Shaping a nanobody for a bacterial 3D domain protein

A methionine on a short helix, flanked by a tyrosine and proline-bearing loops, is the landmark of this binding site. It belongs to our target, a 3D domain-containing protein from Bacillota, and the binder is a nanobody. All the structures and binding outcomes here come from computation, and none has been measured.

Target sequence: MPSIDIEDVPVDNDSQLGTYLGKFKITHYCPCAICNGGWGAYTAWAGELIPGQTIAVNPKIIPKLSWVYVDGYGYRHAEDTGSGIGEYHIDMAVPTHSMAVALGVVYKDVYLVE

Starting nanobody: QVQLQESGGGLVQAGGSLRLSCAASGSLSSINVMGWYRQAPGKQRELVAAIDRDGGATYANSVKGRFTISRDNAANTVYLQMNSLKPEDTAVYYCNVWDWEDPDSLKEYWGQGTQVTVSS

Predicted complex (target, then binder):
């Protein structure tokens, strides 16, 4: 099976990923002082930031607390937001500052998990 | 293909220490981040600590000052020294590796987990 636990997300892997939202600009941030003002920073909607799960989104496009599938990354939870987040933009939480810098900016297809 | 093998978990009294190890077999690229996550019953998995190849480390606030992450780059092995353990540290601890050559080749690997139980 691909990268998900069926119990937490009611998803089939392929044509049933959900509603296609388009190609998004993916930037990366870490819970470090440089990216987010300190390790263990809290998200806008879901408590403590979880690298590998948390994303920051524009809630006009991706509803708060929804799940999305991001091509190449898997399932992510819309837990956060920020003033610099454009409409078709996801800021992807990752574990370290060096990782955030190294991954830079990529463009990926995103699906809203129904 | 990369496989991760954790060891070092177990039962320990509060105030005690444990050292977790995780060896990665197979080929890692020259760029990777190794780390530890944990999941307690009924809670979401959370990052405990992560370390890049140059030794840059990040810690969850709940473990800062008590836990130390380190790695042996030649052995592709990551360690978590856990001191001053508390009952709140009880969880399954998972080894995690993020591996990539370029941003589009990012892969994430997980171990099977090792139980840490801290009794009062």
């Amino acid at each position: 099976m691909p990268s998900i636990d069926i119990e937490d997300v009611p998803v089939d892997n392929d044509s049933q990923l959900g509603t296609y939202l388009g190609k998004f600009k993916i930037t990366h941030y870490c819970p470090c002082a440089i990216c987010n003002g300190g390790w263990g920073a809290y998200t806008a909607w879901a408590g403590e930031l979880i690298p590998g799960q948390t994303i920051a989104v524009n809630p006009k496009i991706i509803p708060k607390l929804s799940w999305v599938y991001v091509d190449g990354y898997g399932y992510r939870h819309a837990e956060d937001t920020g003033s610099g987040i454009g409409e078709y933009h996801i800021d992807m939480a990752v574990p370290t500052h060096s990782m955030a810098v190294a991954l830079g900016v990529v463009y990926k297809d995103v699906y809203l998990v129904e | 293909q990369v496989q991760l093998q954790e060891s070092g978990g177990g039962l320990v009294q509060a105030g005690g220490s444990l050292r977790l190890s995780c060896a990665a077999s197979g080929s890692l690229s020259s760029i990777n981040v190794m780390g530890w996550y944990r999941q307690a019953p009924g809670k979401q998995r959370e990052l405990v600590a992560a370390i890049d190849r140059d030794g840059g480390a990040t810690y969850a606030n709940s473990v800062k000052g008590r836990f130390t992450i380190s790695r042996d780059n030649a052995a592709n092995t990551v360690y978590l020294q856990m001191n001053s353990l508390k009952p709140e540290d009880t969880a399954v601890y998972y080894c995690n590796v993020w591996d990539w050559e370029d941003p589009d080749s990012l892969k994430e690997y997980w171990g099977q987990g090792t139980q840490v139980t801290v009794s009062s």

Residues are numbered sequentially along each chain, without an antibody numbering scheme. CDR1, CDR2 and CDR3 are the nanobody's binding loops. Each variant is built on the running best and compared with it, and its edits carry forward only if it takes over.

1. Problem: What is the expected effect of D52W/Y59P/D104Y on binding? Solution: It is expected to diminish binding greatly. In the starting nanobody, CDR2's D52 hydrogen-bonds to target S98, Y59's backbone bonds to target W39, and CDR3's D104 forms a salt bridge with target K108. The variant has no reliable pose, plausibly because it removes both acids and constrains the backbone with proline.

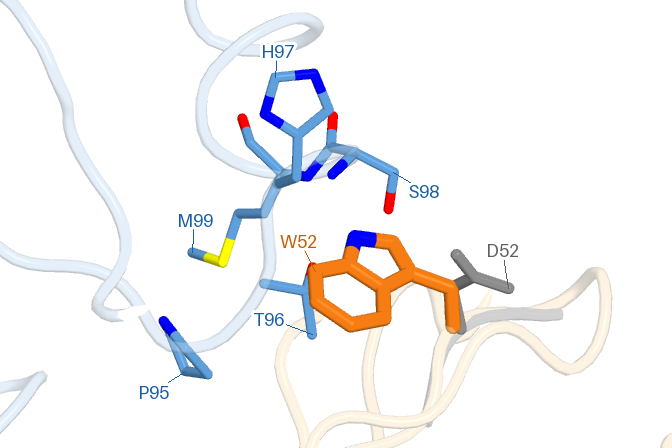
D52W laid onto the earlier pose near target H97, S98 and M99, with the old side chain gray, the new one orange and target residues blue. Throughout, dashed lines are the polar contacts of just the one model drawn; the description keeps to bonds found in a majority of the models.

2. Problem: How does T58S/W98Y affect complex formation? Solution: Complex formation is predicted to be strongly disfavoured. T58 in CDR2 rests against target W39, while W98 in CDR3 lies across target G52, P95 and M99. Both replacements are smaller and may cover less surface, though no trustworthy pose emerges to show it.

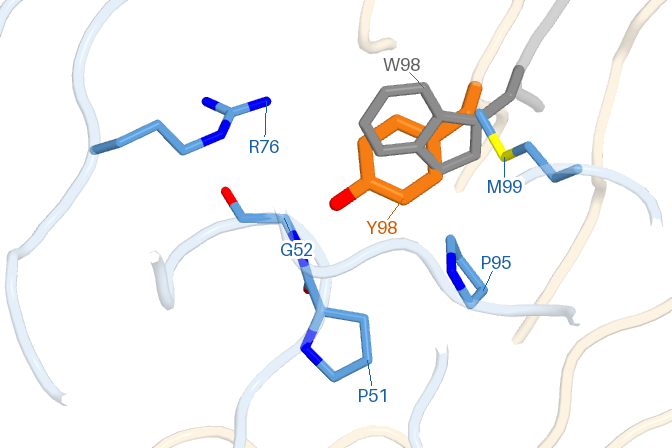
W98Y with target P51, G52, P95 and M99.

3. Problem: Would L28I/T58S/W98R be a step backward? Solution: Yes, predicted binding worsens sharply. L28 in CDR1 has no lasting target contact, and serine again trims T58. Arginine puts a flexible, charged chain where W98 meets a largely nonpolar patch, a likely mismatch, although the variant's placement is uncertain.

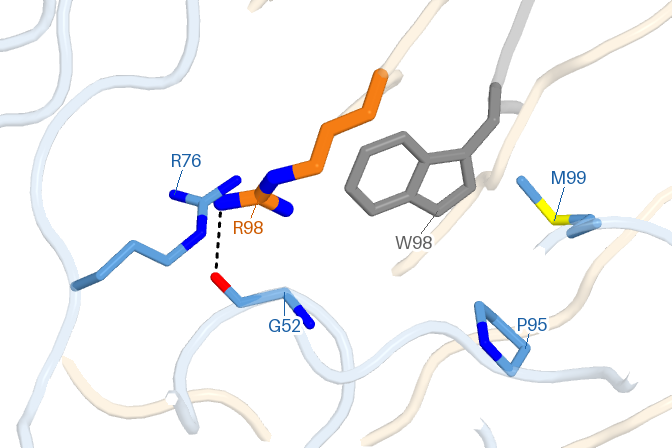
W98R with target G52, R76, P95 and M99.

4. Problem: What should L28I/T58N/L106E do to binding? Solution: It is expected to weaken binding greatly, leaving no dependable pose. CDR3's L106 nestles against target Y73, M99 and L103, where burying glutamate would probably be costly. Asparagine also removes T58's methyl group near target W39, so the blame cannot be assigned.

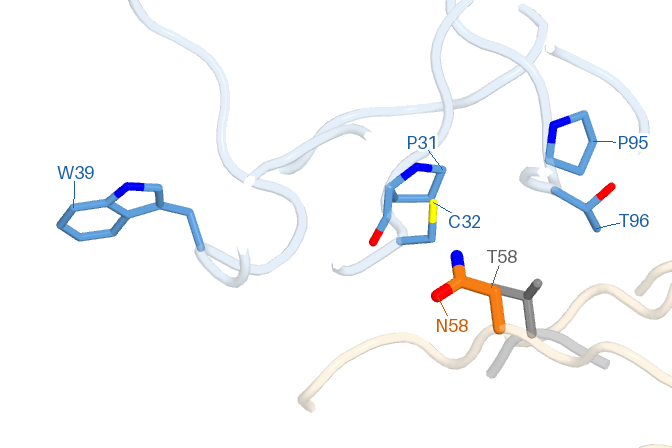
T58N with target W39, P95 and T96.

5. Problem: How does the complex fare with A50I/Y59N/P103L? Solution: Its formation is predicted to be heavily disfavoured. The binder's A50, in CDR2, only grazes target P95 and T96, and its P103, in CDR3, leans on target L103. Isoleucine may crowd the former spot, while losing proline and Y59's ring may unsettle the loops. No reliable pose distinguishes these possibilities.

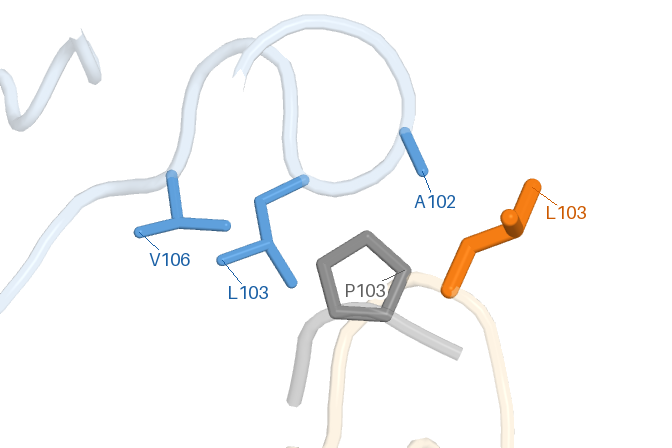
P103L laid onto the earlier pose, near target A102, L103 and V106.

6. Problem: Is A50G/T58I/Y59Q a step backward? Solution: Yes, modelled binding worsens. These CDR2 edits remove A50's methyl near target P95, replace T58's hydroxyl with hydrocarbon near target W39, and drop Y59's ring. The variant cannot be placed with confidence, so contacts do not explain the loss.

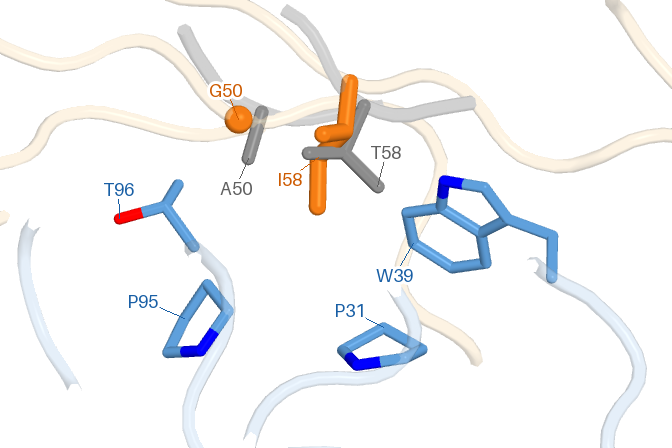
T58I and A50G with target W39, P95 and T96.

7. Problem: What effect is expected from G56E/E108M? Solution: It is expected to enhance binding greatly. G56 in CDR2 has no stable contact, whereas E56 hydrogen-bonds to the backbone of target H97 and S98 and to the S98 side chain. These residues begin a helix, where exposed backbone NH groups typically welcome a carboxylate. In CDR3, E108 only brushes target R76, but M108 settles against target G52. Elsewhere, binder A50 now packs against target P95, W98 reaches target V94, and P103's backbone bonds to target Y73. Either edit or both could be responsible, and both enter the running best.

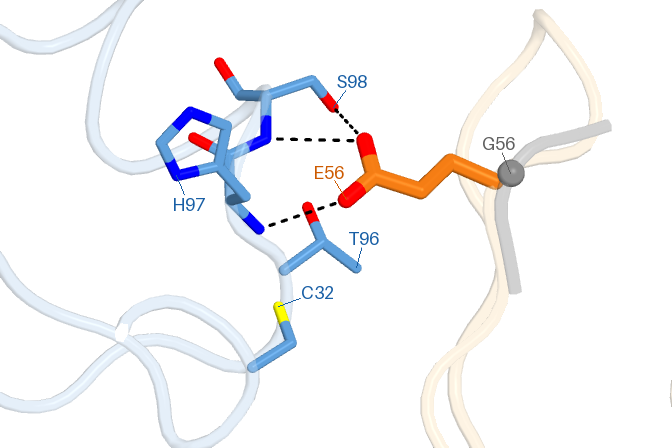
G56E with target T96, H97 and S98.

8. Problem: What does E56D/Y59F/L106I mean for complex formation? Solution: It is predicted to be disfavoured. D56 loses E56's bonds to target H97 and S98, presumably because aspartate is too short. I106 keeps target Y73 but trades M99 for L103, and binder W98 lets go of target V94. Position 59 now makes no persistent contact with either ring.

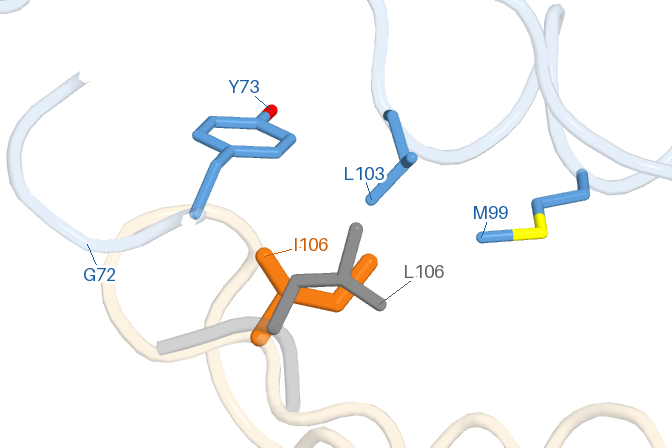
L106I with target Y73, M99 and L103.

9. Problem: Would T58S/W98Y/K107R set the binder back? Solution: Yes, predicted binding worsens. In the running best, T58 bonds to target P95's backbone, whereas S58 rests on target W39. Y98 gains a hydrogen bond to target G52's backbone and keeps P95 and M99, but loses P51 and V94. Binder L47 gains contact with target P95, E56 loses its bond to target H97, and CDR3 position 107 stays uninvolved. Tyrosine can evidently fit, but its new bond may not repay the lost coverage.

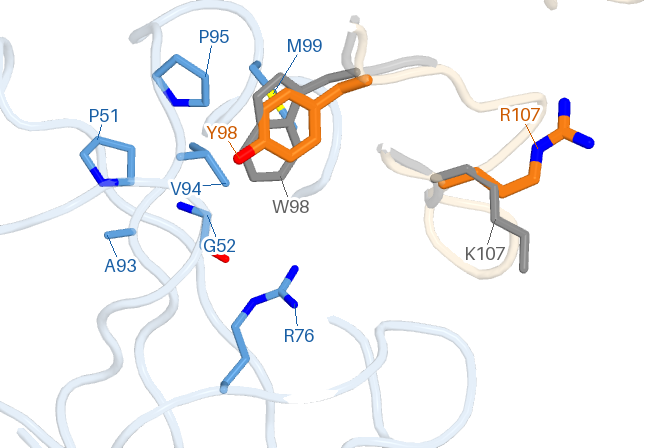
W98Y and K107R with target P51, G52, V94, P95 and M99.

10. Problem: What is the expected effect of V33I/E56R/W98Y? Solution: Binding is expected to fall steeply, with no credible pose. Isoleucine enlarges CDR1's V33 against target M99, and tyrosine again shrinks W98. Arginine reverses E56's charge, which should suit the NH groups of target H97 and S98 poorly.

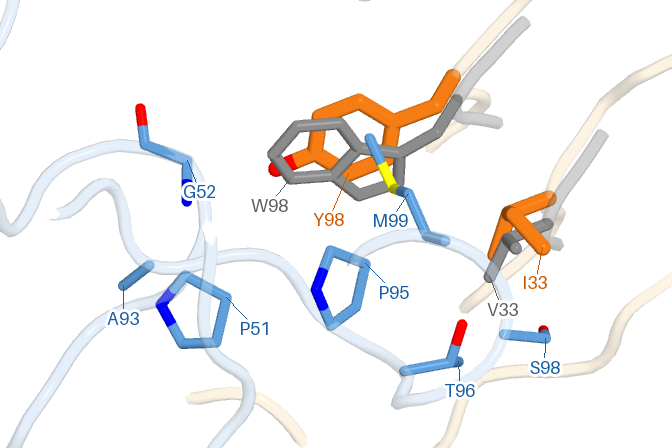
W98Y and V33I with target G52, P95, S98 and M99.

11. Problem: How does I31L/E101D/M108E affect the complex? Solution: Its formation is predicted to be disfavoured. Binder positions 31 in CDR1 and 101 in CDR3 hold no regular contact before or after. E108 forms a salt bridge with target R76, but M108's packing on target G52 disappears, as does binder P103's bond to target Y73. An exposed salt bridge may be worth less than the packing it replaces.

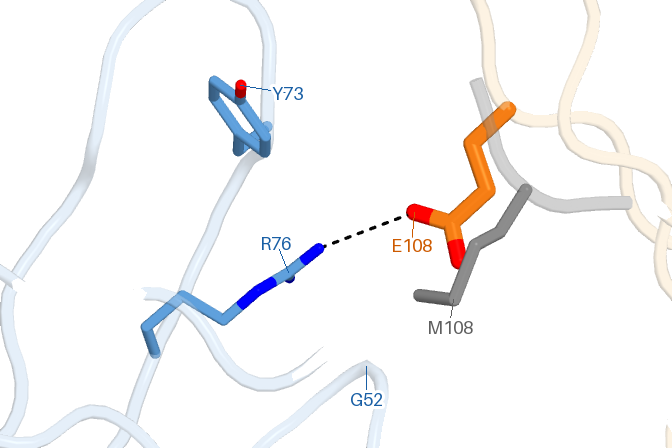
M108E with target G52, Y73 and R76.

12. Problem: Would A50Y/D52I/L106Y be a step backward? Solution: Yes, modelled binding drops sharply, and the pose is unreliable. Tyrosines may overfill the spaces where A50 meets target P95 and L106 meets target Y73 and M99. Isoleucine also cannot make D52's hydrogen bond to target S98.

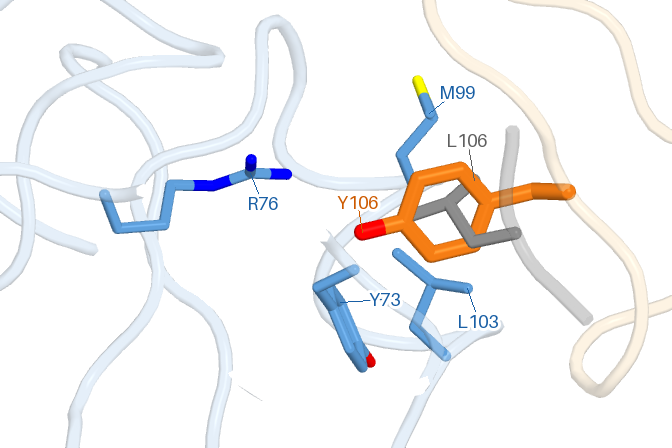
L106Y with target Y73, M99 and L103.

13. Problem: What should we expect of V33I/D52N/L106M? Solution: Binding is expected to diminish greatly. V33 and L106 both touch target M99, and D52 bonds to target S98. These conservative edits together leave no convincing pose, which may mean that shape and charge matter closely here, though none is tested alone.

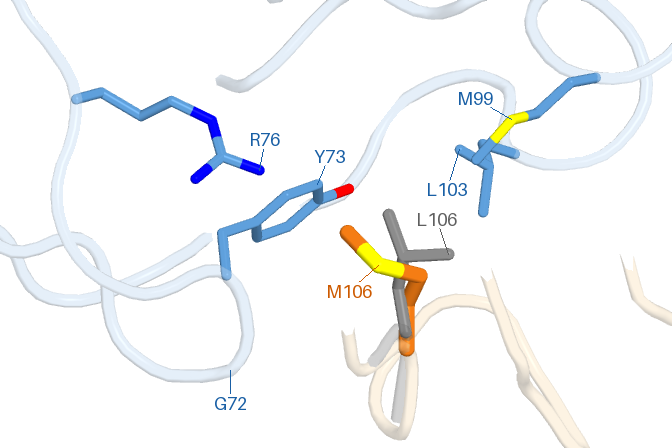
L106M with target Y73, M99 and L103.

14. Problem: What happens to complex formation with E56G/T58S/W98Y? Solution: It is predicted to be strongly disfavoured, and the placement is uncertain. Glycine removes the side chain that bonds to target H97 and S98. Variant 9 shares the other two edits but keeps E56 and loses less, which points to the glutamate's value, although that variant also carries K107R.

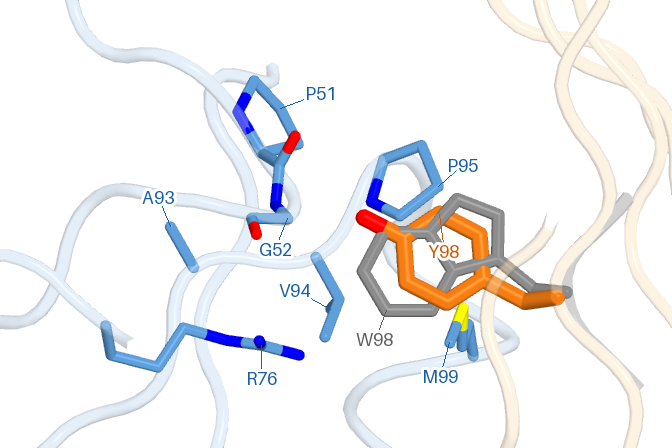
W98Y with target P51, G52, V94, P95 and M99.

15. Problem: Would E101D/P103I/D104G be a step backward? Solution: No, it is a predicted step forward. In CDR3, I103 only skims target K108, giving up P103's contacts with target Y73 and L103. G104 replaces D104's salt bridge to target K108 with a backbone hydrogen bond, while D101 stays out of contact. Binder L106 gains a backbone-to-backbone bond with target G72, and E56 packs against target S98. A more flexible loop may seat itself better. All three edits join the running best.

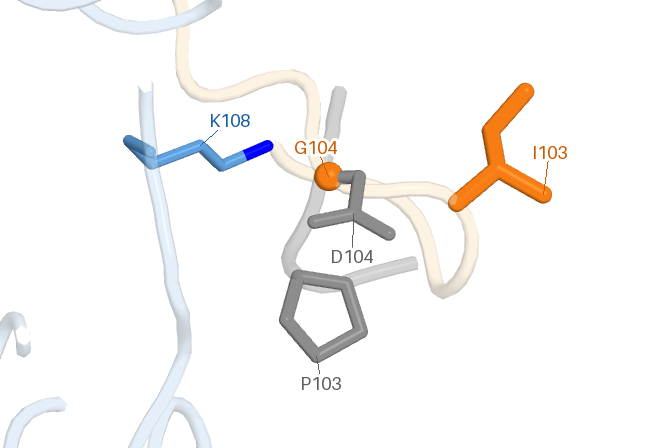
P103I and D104G near target K108, with the old binder laid onto the new pose.

16. Problem: What is the expected effect of V33E/A50T/G104F? Solution: It is expected to diminish binding severely. Glutamate brings charge to V33's contact with target M99, threonine adds bulk beside target P95, and phenylalanine restricts the backbone that bonds to target K108. Without a dependable pose, each remains a suspect.

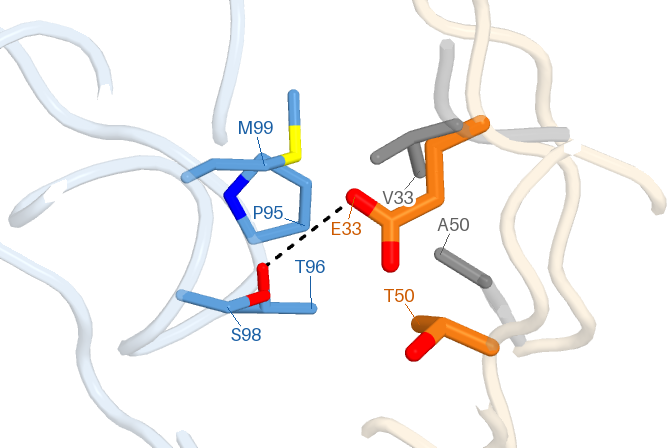
V33E and A50T with target P95, T96, S98 and M99.

17. Problem: How does complex formation respond to E56Q/W98R/G104H? Solution: It is predicted to be heavily disfavoured. Glutamine removes E56's charge near target H97 and S98, arginine replaces W98's broad ring over target P95 and M99, and histidine costs G104 its flexibility. No reliable pose shows which matters most.

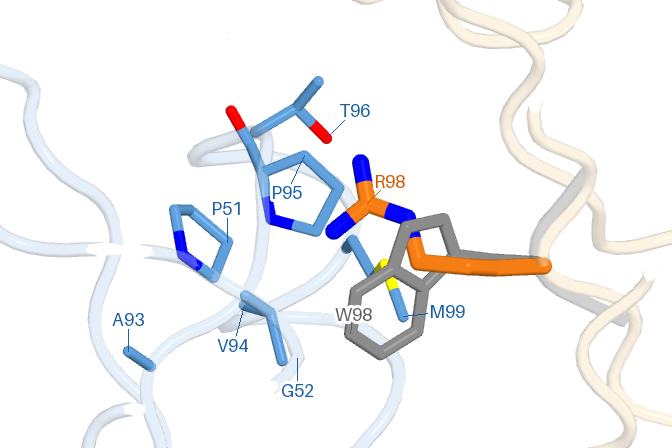
W98R laid onto the earlier pose, with target P51, G52, V94, P95 and M99.

The overall best is variant 15, carrying G56E/E101D/P103I/D104G/E108M. Its modelled interface is confident, and it is predicted to bind far better than the starting nanobody.

Final nanobody: QVQLQESGGGLVQAGGSLRLSCAASGSLSSINVMGWYRQAPGKQRELVAAIDRDGEATYANSVKGRFTISRDNAANTVYLQMNSLKPEDTAVYYCNVWDWDDIGSLKMYWGQGTQVTVSS

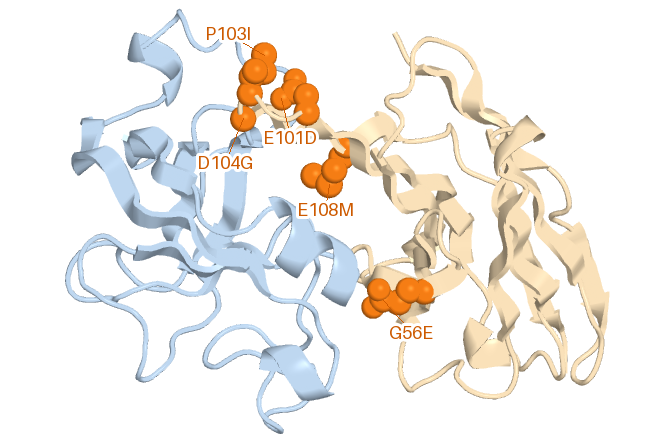
The final complex, with the target pale blue, the binder pale orange and side chains that differ from the start as orange spheres.

So what does this target want? The predictions favor nonpolar cover for target M99, supplied by the binder's V33, W98, W100 and L106. Tryptophan suits binder position 98, where it also spans target P51, G52, V94 and P95. A small A50 and framework L47 sit against target P95, while M108 rests on target G52.

Around that core, the predictions favor well-placed hydrogen bonds: binder E56 reaching target H97 and S98, D52 meeting target S98, and T58 and framework Y37 bonding to the backbones of target P95 and P51, respectively. Glycine at binder position 104 accompanies CDR3 backbone bonds to target K108 and G72.

The predictions argue against charge on the nonpolar patch, bulk at binder positions 50 and 104, and shortening or neutralizing E56. They also give no reason to prize a salt bridge for its own sake. Because every variant combines edits, these preferences for individual positions remain inferences.